A glutamate on an exposed helix, ringed by binder side chains, marked the center of this site. It belonged to EspC, an excreted virulence factor of the type VII (ESX) system from Streptomyces, and the binder was a 116-residue nanobody. All structures and outcomes here were computed, with no experimental confirmation.

Target sequence: MSDIEALLTELSGLRAARPTGPDGVEALLARARSAAGRWADVLYDVRRSAQGQVGPRADAALEVAFRRAEESYVELEIALADCSRGRPGGH

Starting nanobody: QLQLVESGGGLVQAGGSLRLSCTASGSTYLMGWFRQGPGKEREFVAVIRVPSGSTYYVDSVKGRFTISRDNAKNTLYLQMNSLKSEDTAVYYCAARAADDINTEYWGKGTRVTVSS

A model of the two together, with the target as the first chain:
Amino acid sequence: MSDIEALLTELSGLRAARPTGPDGVEALLARARSAAGRWADVLYDVRRSAQGQVGPRADAALEVAFRRAEESYVELEIALADCSRGRPGGH
Amino acid sequence: QLQLVESGGGLVQAGGSLRLSCTASGSTYLMGWFRQGPGKEREFVAVIRVPSGSTYYVDSVKGRFTISRDNAKNTLYLQMNSLKSEDTAVYYCAARAADDINTEYWGKGTRVTVSS
Repeated sequence: MSDIEALLTELSGLRAARPTGPDGVEALLARARSAAGRWADVLYDVRRSAQGQVGPRADAALEVAFRRAEESYVELEIALADCSRGRPGGH
Repeated sequence: QLQLVESGGGLVQAGGSLRLSCTASGSTYLMGWFRQGPGKEREFVAVIRVPSGSTYYVDSVKGRFTISRDNAKNTLYLQMNSLKSEDTAVYYCAARAADDINTEYWGKGTRVTVSS
């Protein structure tokens, strides 16, 4: 299964999820965080593959799309870290 | 499993500088710093995304802290300048392994104390 096919499968599961309680929400956020990271990686690769093949306007739009996907991922990392409060690694 | 070893913490006067290091035992996808001050919850400080090299910071440290990474050494740095008493905390290195981005690994922490 390709990376994009695996991502589409995970996204379908996320939309269907019906979490209960704080632990269920944390698990959902962790899955969302991982999917967002994968999406940002896909856009990074798409932009690199498009270099030299698209015009300047398209290249600029691809850069913006990639950066916004990375920012979304980082915000999900922050949200997840807050939900996991008081548990830095190894404690 | 990924091991993270931090160093560089210590006592410094307000306005001073420190450089923290964190060496990872293997390839990483994401590396970053969190901190926990006395009586406070753990908070995000800075992160670097390894595939892109992009860096992100909490607002309170922008312009004062710089995160960077030496790819050849698998070593993460945090250069902390213009330190304030509010920066007093245990600083934790955190990472996600390149081959398992769902598992989060943490160092044991390094203490930074900023005296006024």

Numbering runs sequentially along each chain rather than by an antibody scheme. That central glutamate, the target's Glu70, formed a salt bridge with the binder's Arg49 and hydrogen bonds with its Ser52, Ser54 and Tyr56. The target's Asp41 and Glu77 added more negative charge, while its Tyr73, Val74 and Ile78 offered surfaces to pack against. Each variant was made from, and compared with, the best design so far: the baseline.

With p.Tyr56Leu/p.Ile101Glu in place, predicted binding fell sharply. Tyr56 had hydrogen-bonded to the target's Glu70 and lain against Glu71 and Val74, while Ile101 had rested on the target's Arg38. Leucine has neither the ring nor the hydroxyl, a plausible cost, but no reliable complex emerged and either mutation could have been responsible.

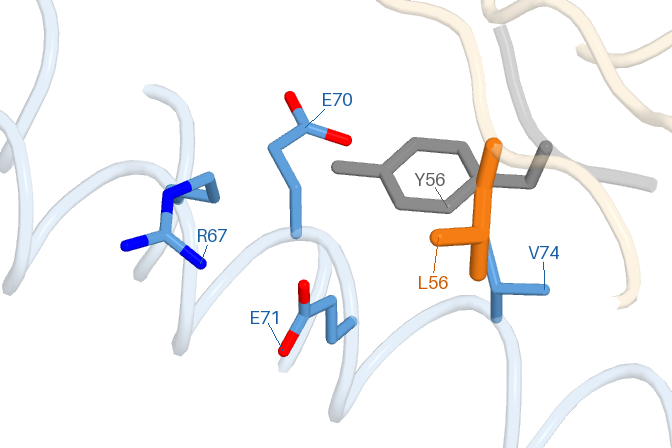
The p.Tyr56Leu mutation, with the old side chain in gray, the new one in orange, and target Arg67, Glu70, Glu71 and Val74 in blue. These views use one predicted model apiece and draw its polar contacts as dashes; the discussion ignores those that don't recur across predictions.

As for p.Pro51Ala/p.Ile101Leu, modelled binding suffered. Pro51 had only grazed the target's Asp41 and Tyr44, and Ile101 had leaned on its Arg38. The variant could not be placed with confidence, so a looser loop without proline and a poorer fit for leucine both remained guesses.

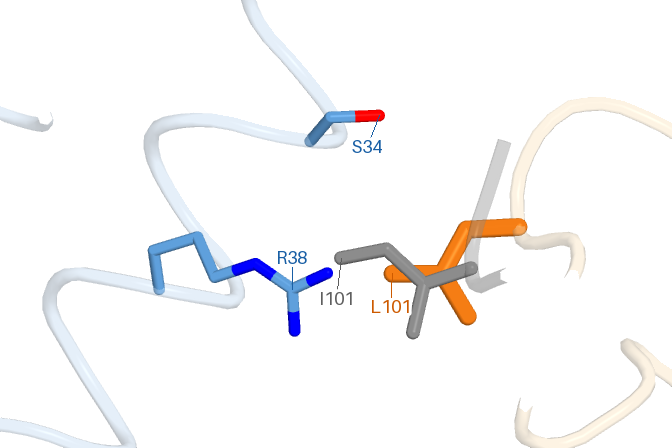
The p.Ile101Leu mutation beside target Ser34 and Arg38.

The p.Leu30Phe/p.Asn102Asp pair yielded a binder predicted to grip about as firmly as the baseline. Phenylalanine covered the target's Tyr73 and Glu77, as leucine had. Asp102 kept the hydrogen bond to the target's Ser34 and added a salt bridge to Arg33. Exposed salt bridges often barely repay the cost of shedding water, which may have applied here. Neither mutation was kept.

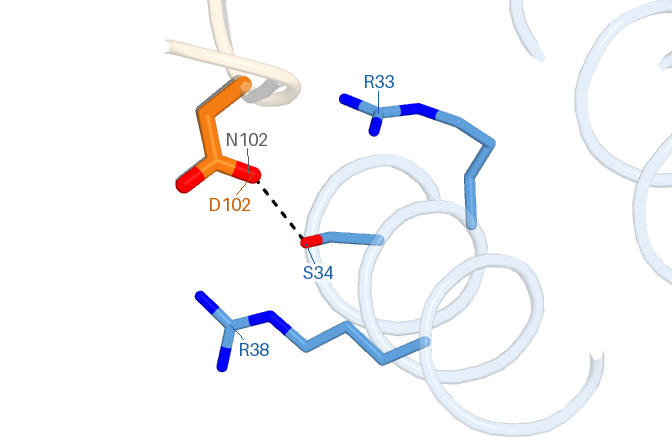
The p.Asn102Asp mutation with target Arg33, Ser34 and Arg38.

The computed effect of p.Ser52Gly was unfavorable. Ser52 had nestled against the target's Tyr44 and Phe66 while hydrogen-bonding to Glu70. Glycine offers no side chain for either job and makes a loop more flexible, which probably explained why the variant had no dependable binding position.

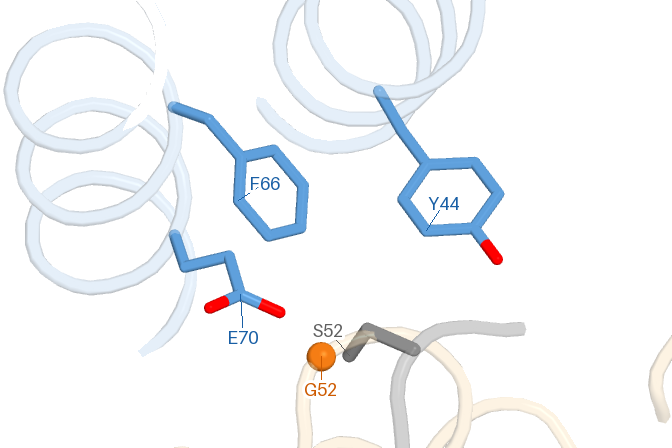
The p.Ser52Gly mutation among target Tyr44, Phe66 and Glu70.

Swapping in p.Ser54Glu made for a much weaker predicted binder. Serine had donated a hydrogen bond to the target's Glu70, and glutamate would put a negative charge beside that same acid. Repulsion was the likely trouble, although the modelled complex was too uncertain to show it.

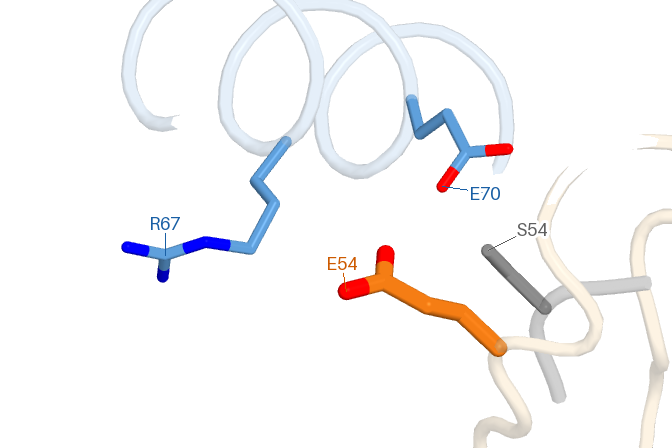
The p.Ser54Glu mutation near target Arg67 and Glu70.

If I had to sum up the prediction for p.Arg49Ser/p.Tyr56Thr, it would be "far worse." Arg49 had bridged the target's Asp41 and Glu70 and pressed against Tyr73, and Tyr56 had also held Glu70. Short, neutral replacements presumably could not reach these partners. No trustworthy complex resulted, and the loss could not be divided between the mutations.

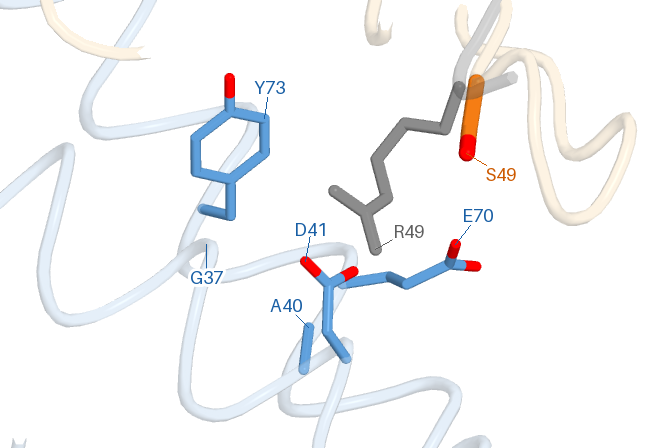
The p.Arg49Ser mutation, laid onto the earlier design's pose, with target Asp41, Glu70 and Tyr73.

With p.Leu30Ile/p.Ser54Tyr in place, predicted binding rose. Ile30 touched the target's Tyr73 and Glu77, just as leucine had. Tyr54 traded serine's hydrogen bond for packing across the target's Glu70, Glu71 and Val74, and the binder's Tyr56 moved its hydrogen bond from Glu70 to the target's Glu75. Either the broad ring or isoleucine's different branching might have helped, and both mutations entered the baseline.

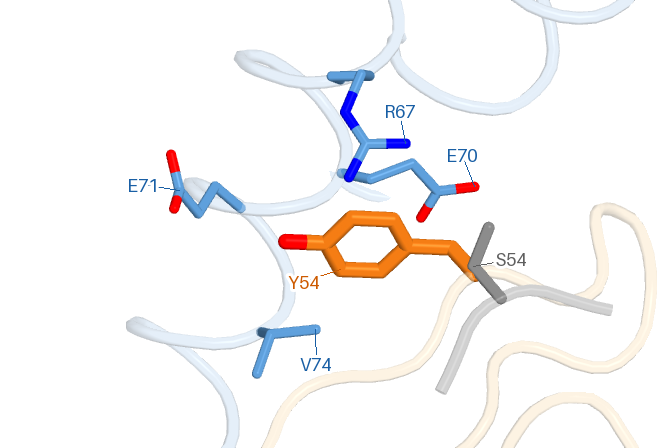
The p.Ser54Tyr mutation with target Arg67, Glu70, Glu71 and Val74.

In the case of p.Ser52Gly/p.Tyr54Thr, modelled binding suffered badly. The pair removed both the serine that met the target's Tyr44, Phe66 and Glu70 and the ring that covered its Glu71 and Val74, leaving the binder's placement uncertain. Glycine at 52 had already hurt on its own, so it probably carried part of the blame.

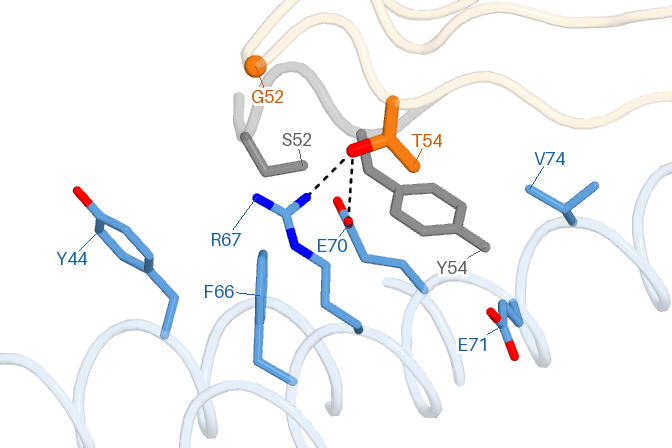
The p.Ser52Gly/p.Tyr54Thr mutations with target Tyr44, Phe66, Glu70, Glu71 and Val74.

The p.Tyr54Gly mutation yielded a binder expected to hold on about as well as the baseline. The ring's packing vanished, and glycine only brushed the target's Glu70. However, the binder's Tyr56 returned from Glu75 to Glu70, and its Arg96 settled against the target's Arg33, perhaps making up the difference. The ring thus seemed dispensable, though the baseline retained it.

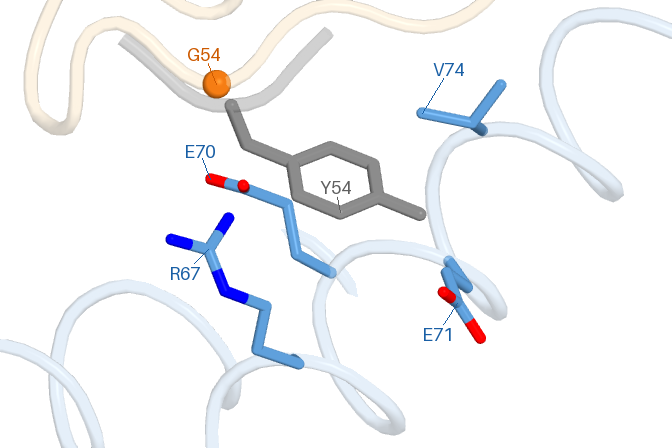
The p.Tyr54Gly mutation beside target Arg67, Glu70, Glu71 and Val74.

The computed effect of p.Tyr29Thr/p.Tyr56Asn was strongly unfavorable. Tyr29 had hydrogen-bonded to the target's Asp41 and Gly37 backbone and touched Tyr73. Tyr56 had spanned the target's Glu71, Val74 and Ile78 while bonding to Glu75. Both replacements can form hydrogen bonds, but probably lacked the reach and flat surface needed here, and no credible complex emerged.

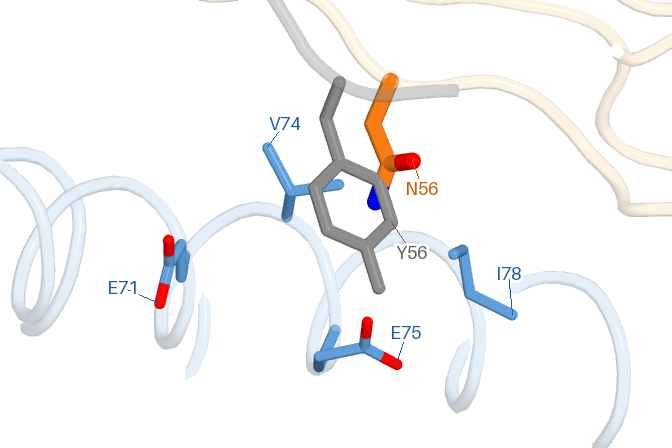
The p.Tyr56Asn mutation with target Glu71, Val74, Glu75 and Ile78.

Swapping in p.Tyr54Gln left a weaker predicted binder. Glutamine stayed against the target's Glu70 but lost Glu71 and Val74, and the binder's Tyr56 and Arg96 shifted much as they had with glycine. Since glycine had surrendered even more packing without penalty, the contacts did not explain this result. Confining a flexible polar side chain without giving it a hydrogen bond may have been costly.

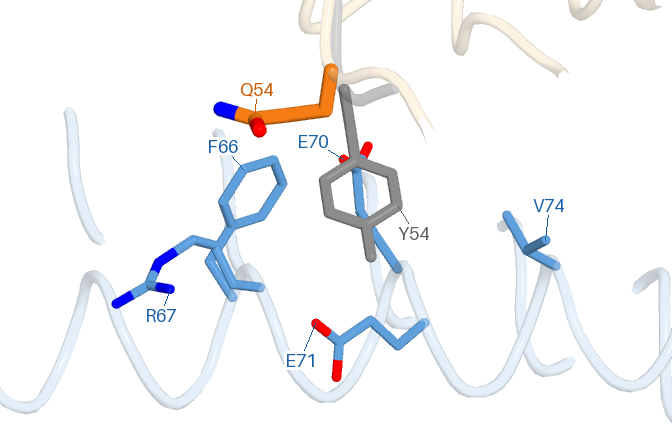
The p.Tyr54Gln mutation near target Phe66, Arg67, Glu70, Glu71 and Val74.

In brief, the forecast for p.Arg96Tyr was "much worse." Arg96 had lain along the target's Glu77 and formed a salt bridge with it, despite the nearby positive charge of target Arg33. With neutral tyrosine there was no convincing bound arrangement, suggesting that the salt bridge had been worth more than any relief from repulsion.

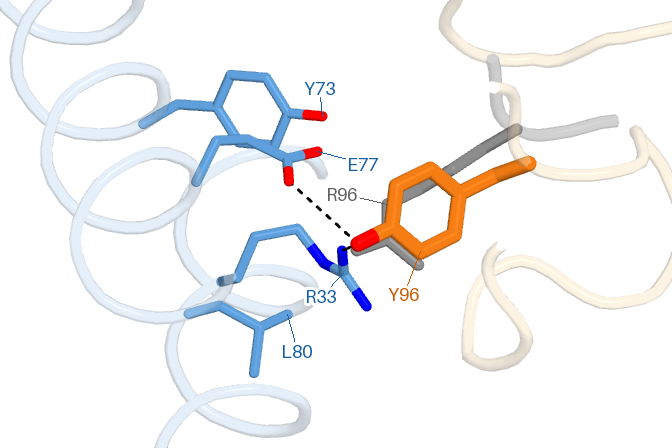
The p.Arg96Tyr mutation among target Arg33, Tyr73, Glu77 and Leu80.

With p.Glu104Ala in place, predicted binding rose. Glu104 had held a negative charge close to the target's Glu77. Alanine made no lasting contact with the target, while the binder's Arg96 gained packing against target Arg33. The benefit most likely came from removing repulsion, which requires no new contact at the mutated position. Ala104 joined the baseline.

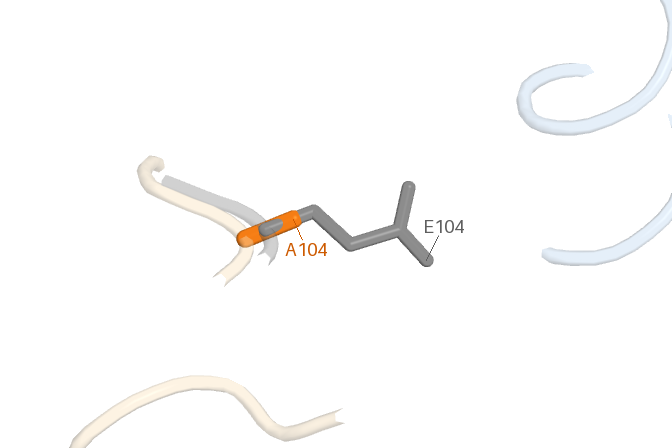
The p.Glu104Ala mutation, with no target residue close enough to be drawn.

As for p.Pro51Lys/p.Tyr54Gly, modelled binding improved. Pro51 had offered a backbone hydrogen bond to the target's Tyr44, whereas lysine lay along Asp41 and Tyr44 and formed salt bridges with the target's Asp3 and Asp45. With the ring at 54 gone, the binder's Tyr56 left target Glu75 to bond with Arg67 and Glu70, though its Asn102 lost a bond to target Arg33. Glycine alone had been neutral on an earlier baseline, making lysine in this acidic patch the likelier contributor. Both were carried forward.

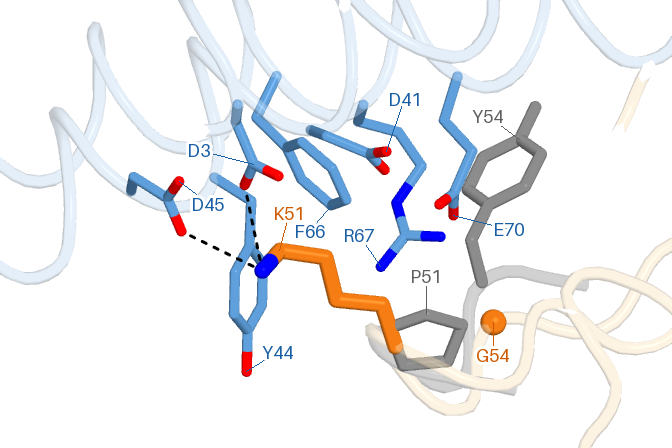
The p.Pro51Lys/p.Tyr54Gly mutations with target Asp3, Asp41, Tyr44, Asp45, Arg67 and Glu70.

The p.Tyr29Gln/p.Ile101Val pair yielded a binder predicted to grip less firmly than the baseline. Glutamine maintained none of tyrosine's contacts with the target's Gly37, Asp41 and Tyr73. The shorter valine gave up isoleucine's packing against the target's Ser34 and Arg38, making a backbone hydrogen bond to Arg33 instead. Hydrogen bonds from the binder's Tyr56, Arg96 and Asn102 also disappeared, so the disturbance seemed to spread.

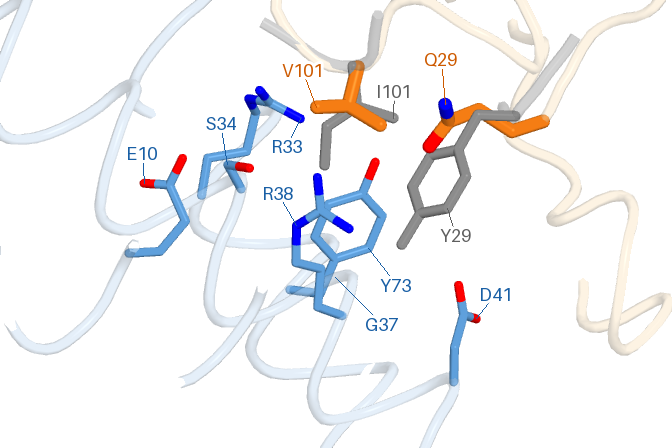
The p.Tyr29Gln/p.Ile101Val mutations with target Arg33, Ser34, Gly37, Arg38, Asp41 and Tyr73.

The computed effect of p.Lys51Pro/p.Ile101Leu was heavily unfavorable. Proline forfeited the salt bridges to the target's Asp3 and Asp45 and only skimmed Asp41 and Tyr44. Leucine, like valine, exchanged packing against the target's Ser34 and Arg38 for a backbone bond to Arg33. The lost charge was an obvious suspect, but isoleucine's shape may have mattered too.

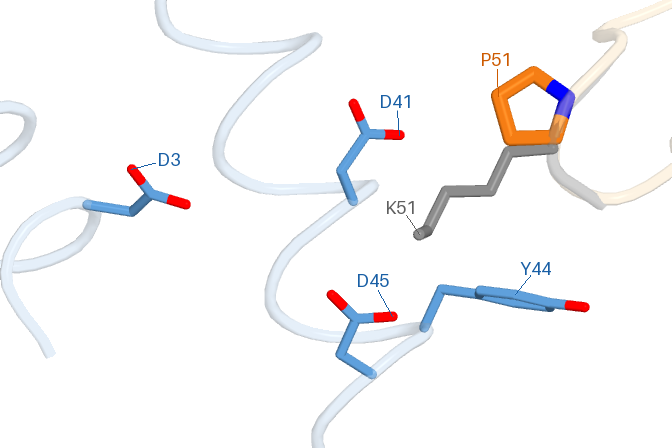
The p.Lys51Pro mutation beside target Asp3, Asp41, Tyr44 and Asp45.

Swapping in p.Lys51Ser/p.Ser52Gly produced a far weaker predicted binder. Serine at 51 lost the salt bridges to the target's Asp3 and Asp45, and glycine at 52 let go of the target's Phe66 and Glu70, scarcely meeting Tyr44. Stripping these neighbors together probably cost the loop much of its hold, and the binder's Tyr29 and Ile101 lost some packing as well.

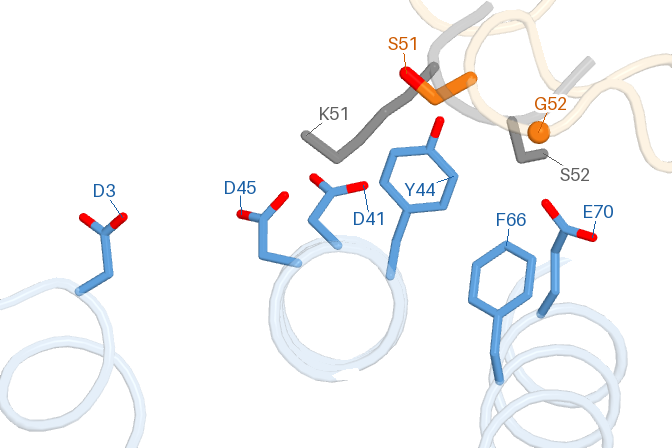
The p.Lys51Ser/p.Ser52Gly mutations with target Asp3, Tyr44, Asp45, Phe66 and Glu70.

In a word, the prediction for p.Val47Met was "neutral." Valine had sat against the target's Val74, whereas the longer methionine reached Glu77, and the binder's Tyr56 lost its hydrogen bond to target Arg67. One packing contact apparently stood in for another, and the baseline kept valine.

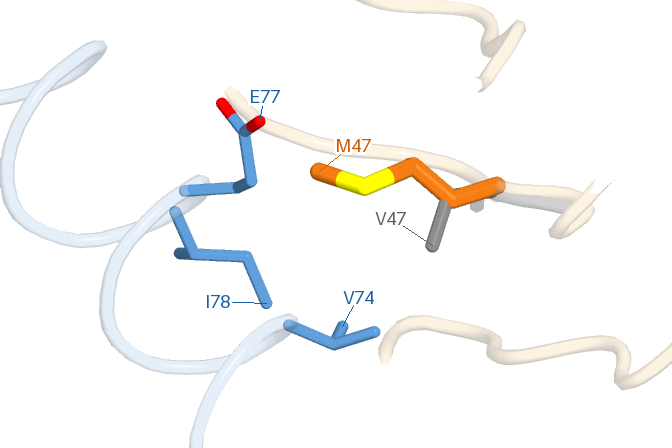
The p.Val47Met mutation near target Val74, Glu77 and Ile78.

The best design overall carried p.Leu30Ile/p.Pro51Lys/p.Ser54Gly/p.Glu104Ala relative to the start. It ranked far above the starting nanobody in predicted binding, and its interface was modelled with confidence.

Final nanobody: QLQLVESGGGLVQAGGSLRLSCTASGSTYIMGWFRQGPGKEREFVAVIRVKSGGTYYVDSVKGRFTISRDNAKNTLYLQMNSLKSEDTAVYYCAARAADDINTAYWGKGTRVTVSS

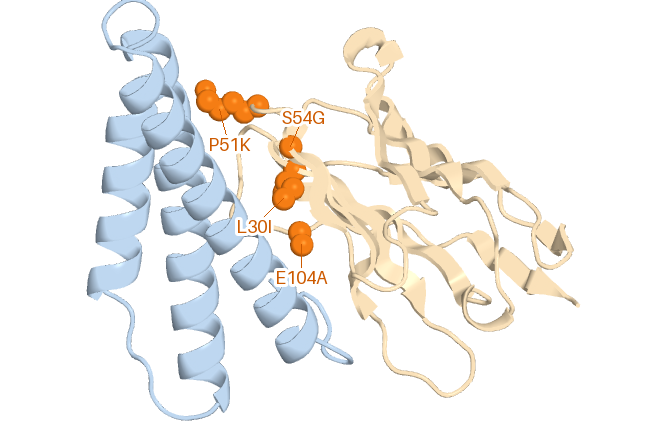
The whole final complex, with the target in pale blue, the binder in pale orange and the side chains that differ from the start as orange spheres.

Against this largely acidic site, the predictions favored well-placed positive charge on the binder: Arg49 between the target's Asp41 and Glu70, Lys51 toward its Asp3 and Asp45, and Arg96 against its Glu77. They also favored a small hydroxyl at binder position 52, tyrosines at 29 and 56 that both packed and hydrogen-bonded, and isoleucine at 101, although positions 29, 49, 51, 56 and 101 were only ever changed alongside another. The binder's Ile30, Phe34, Phe44 and Val47 supplied hydrophobic cover for the target's Tyr73, Ala81, Ile78 and Val74, respectively.

There was some latitude, since binder position 47 accepted methionine and position 54 did about equally well with tyrosine or glycine, though less well with glutamine. What the predictions discouraged was shortening the side chains that anchored the interface, or placing an acid at binder position 54 or 104, close to the target's own Glu70 and Glu77.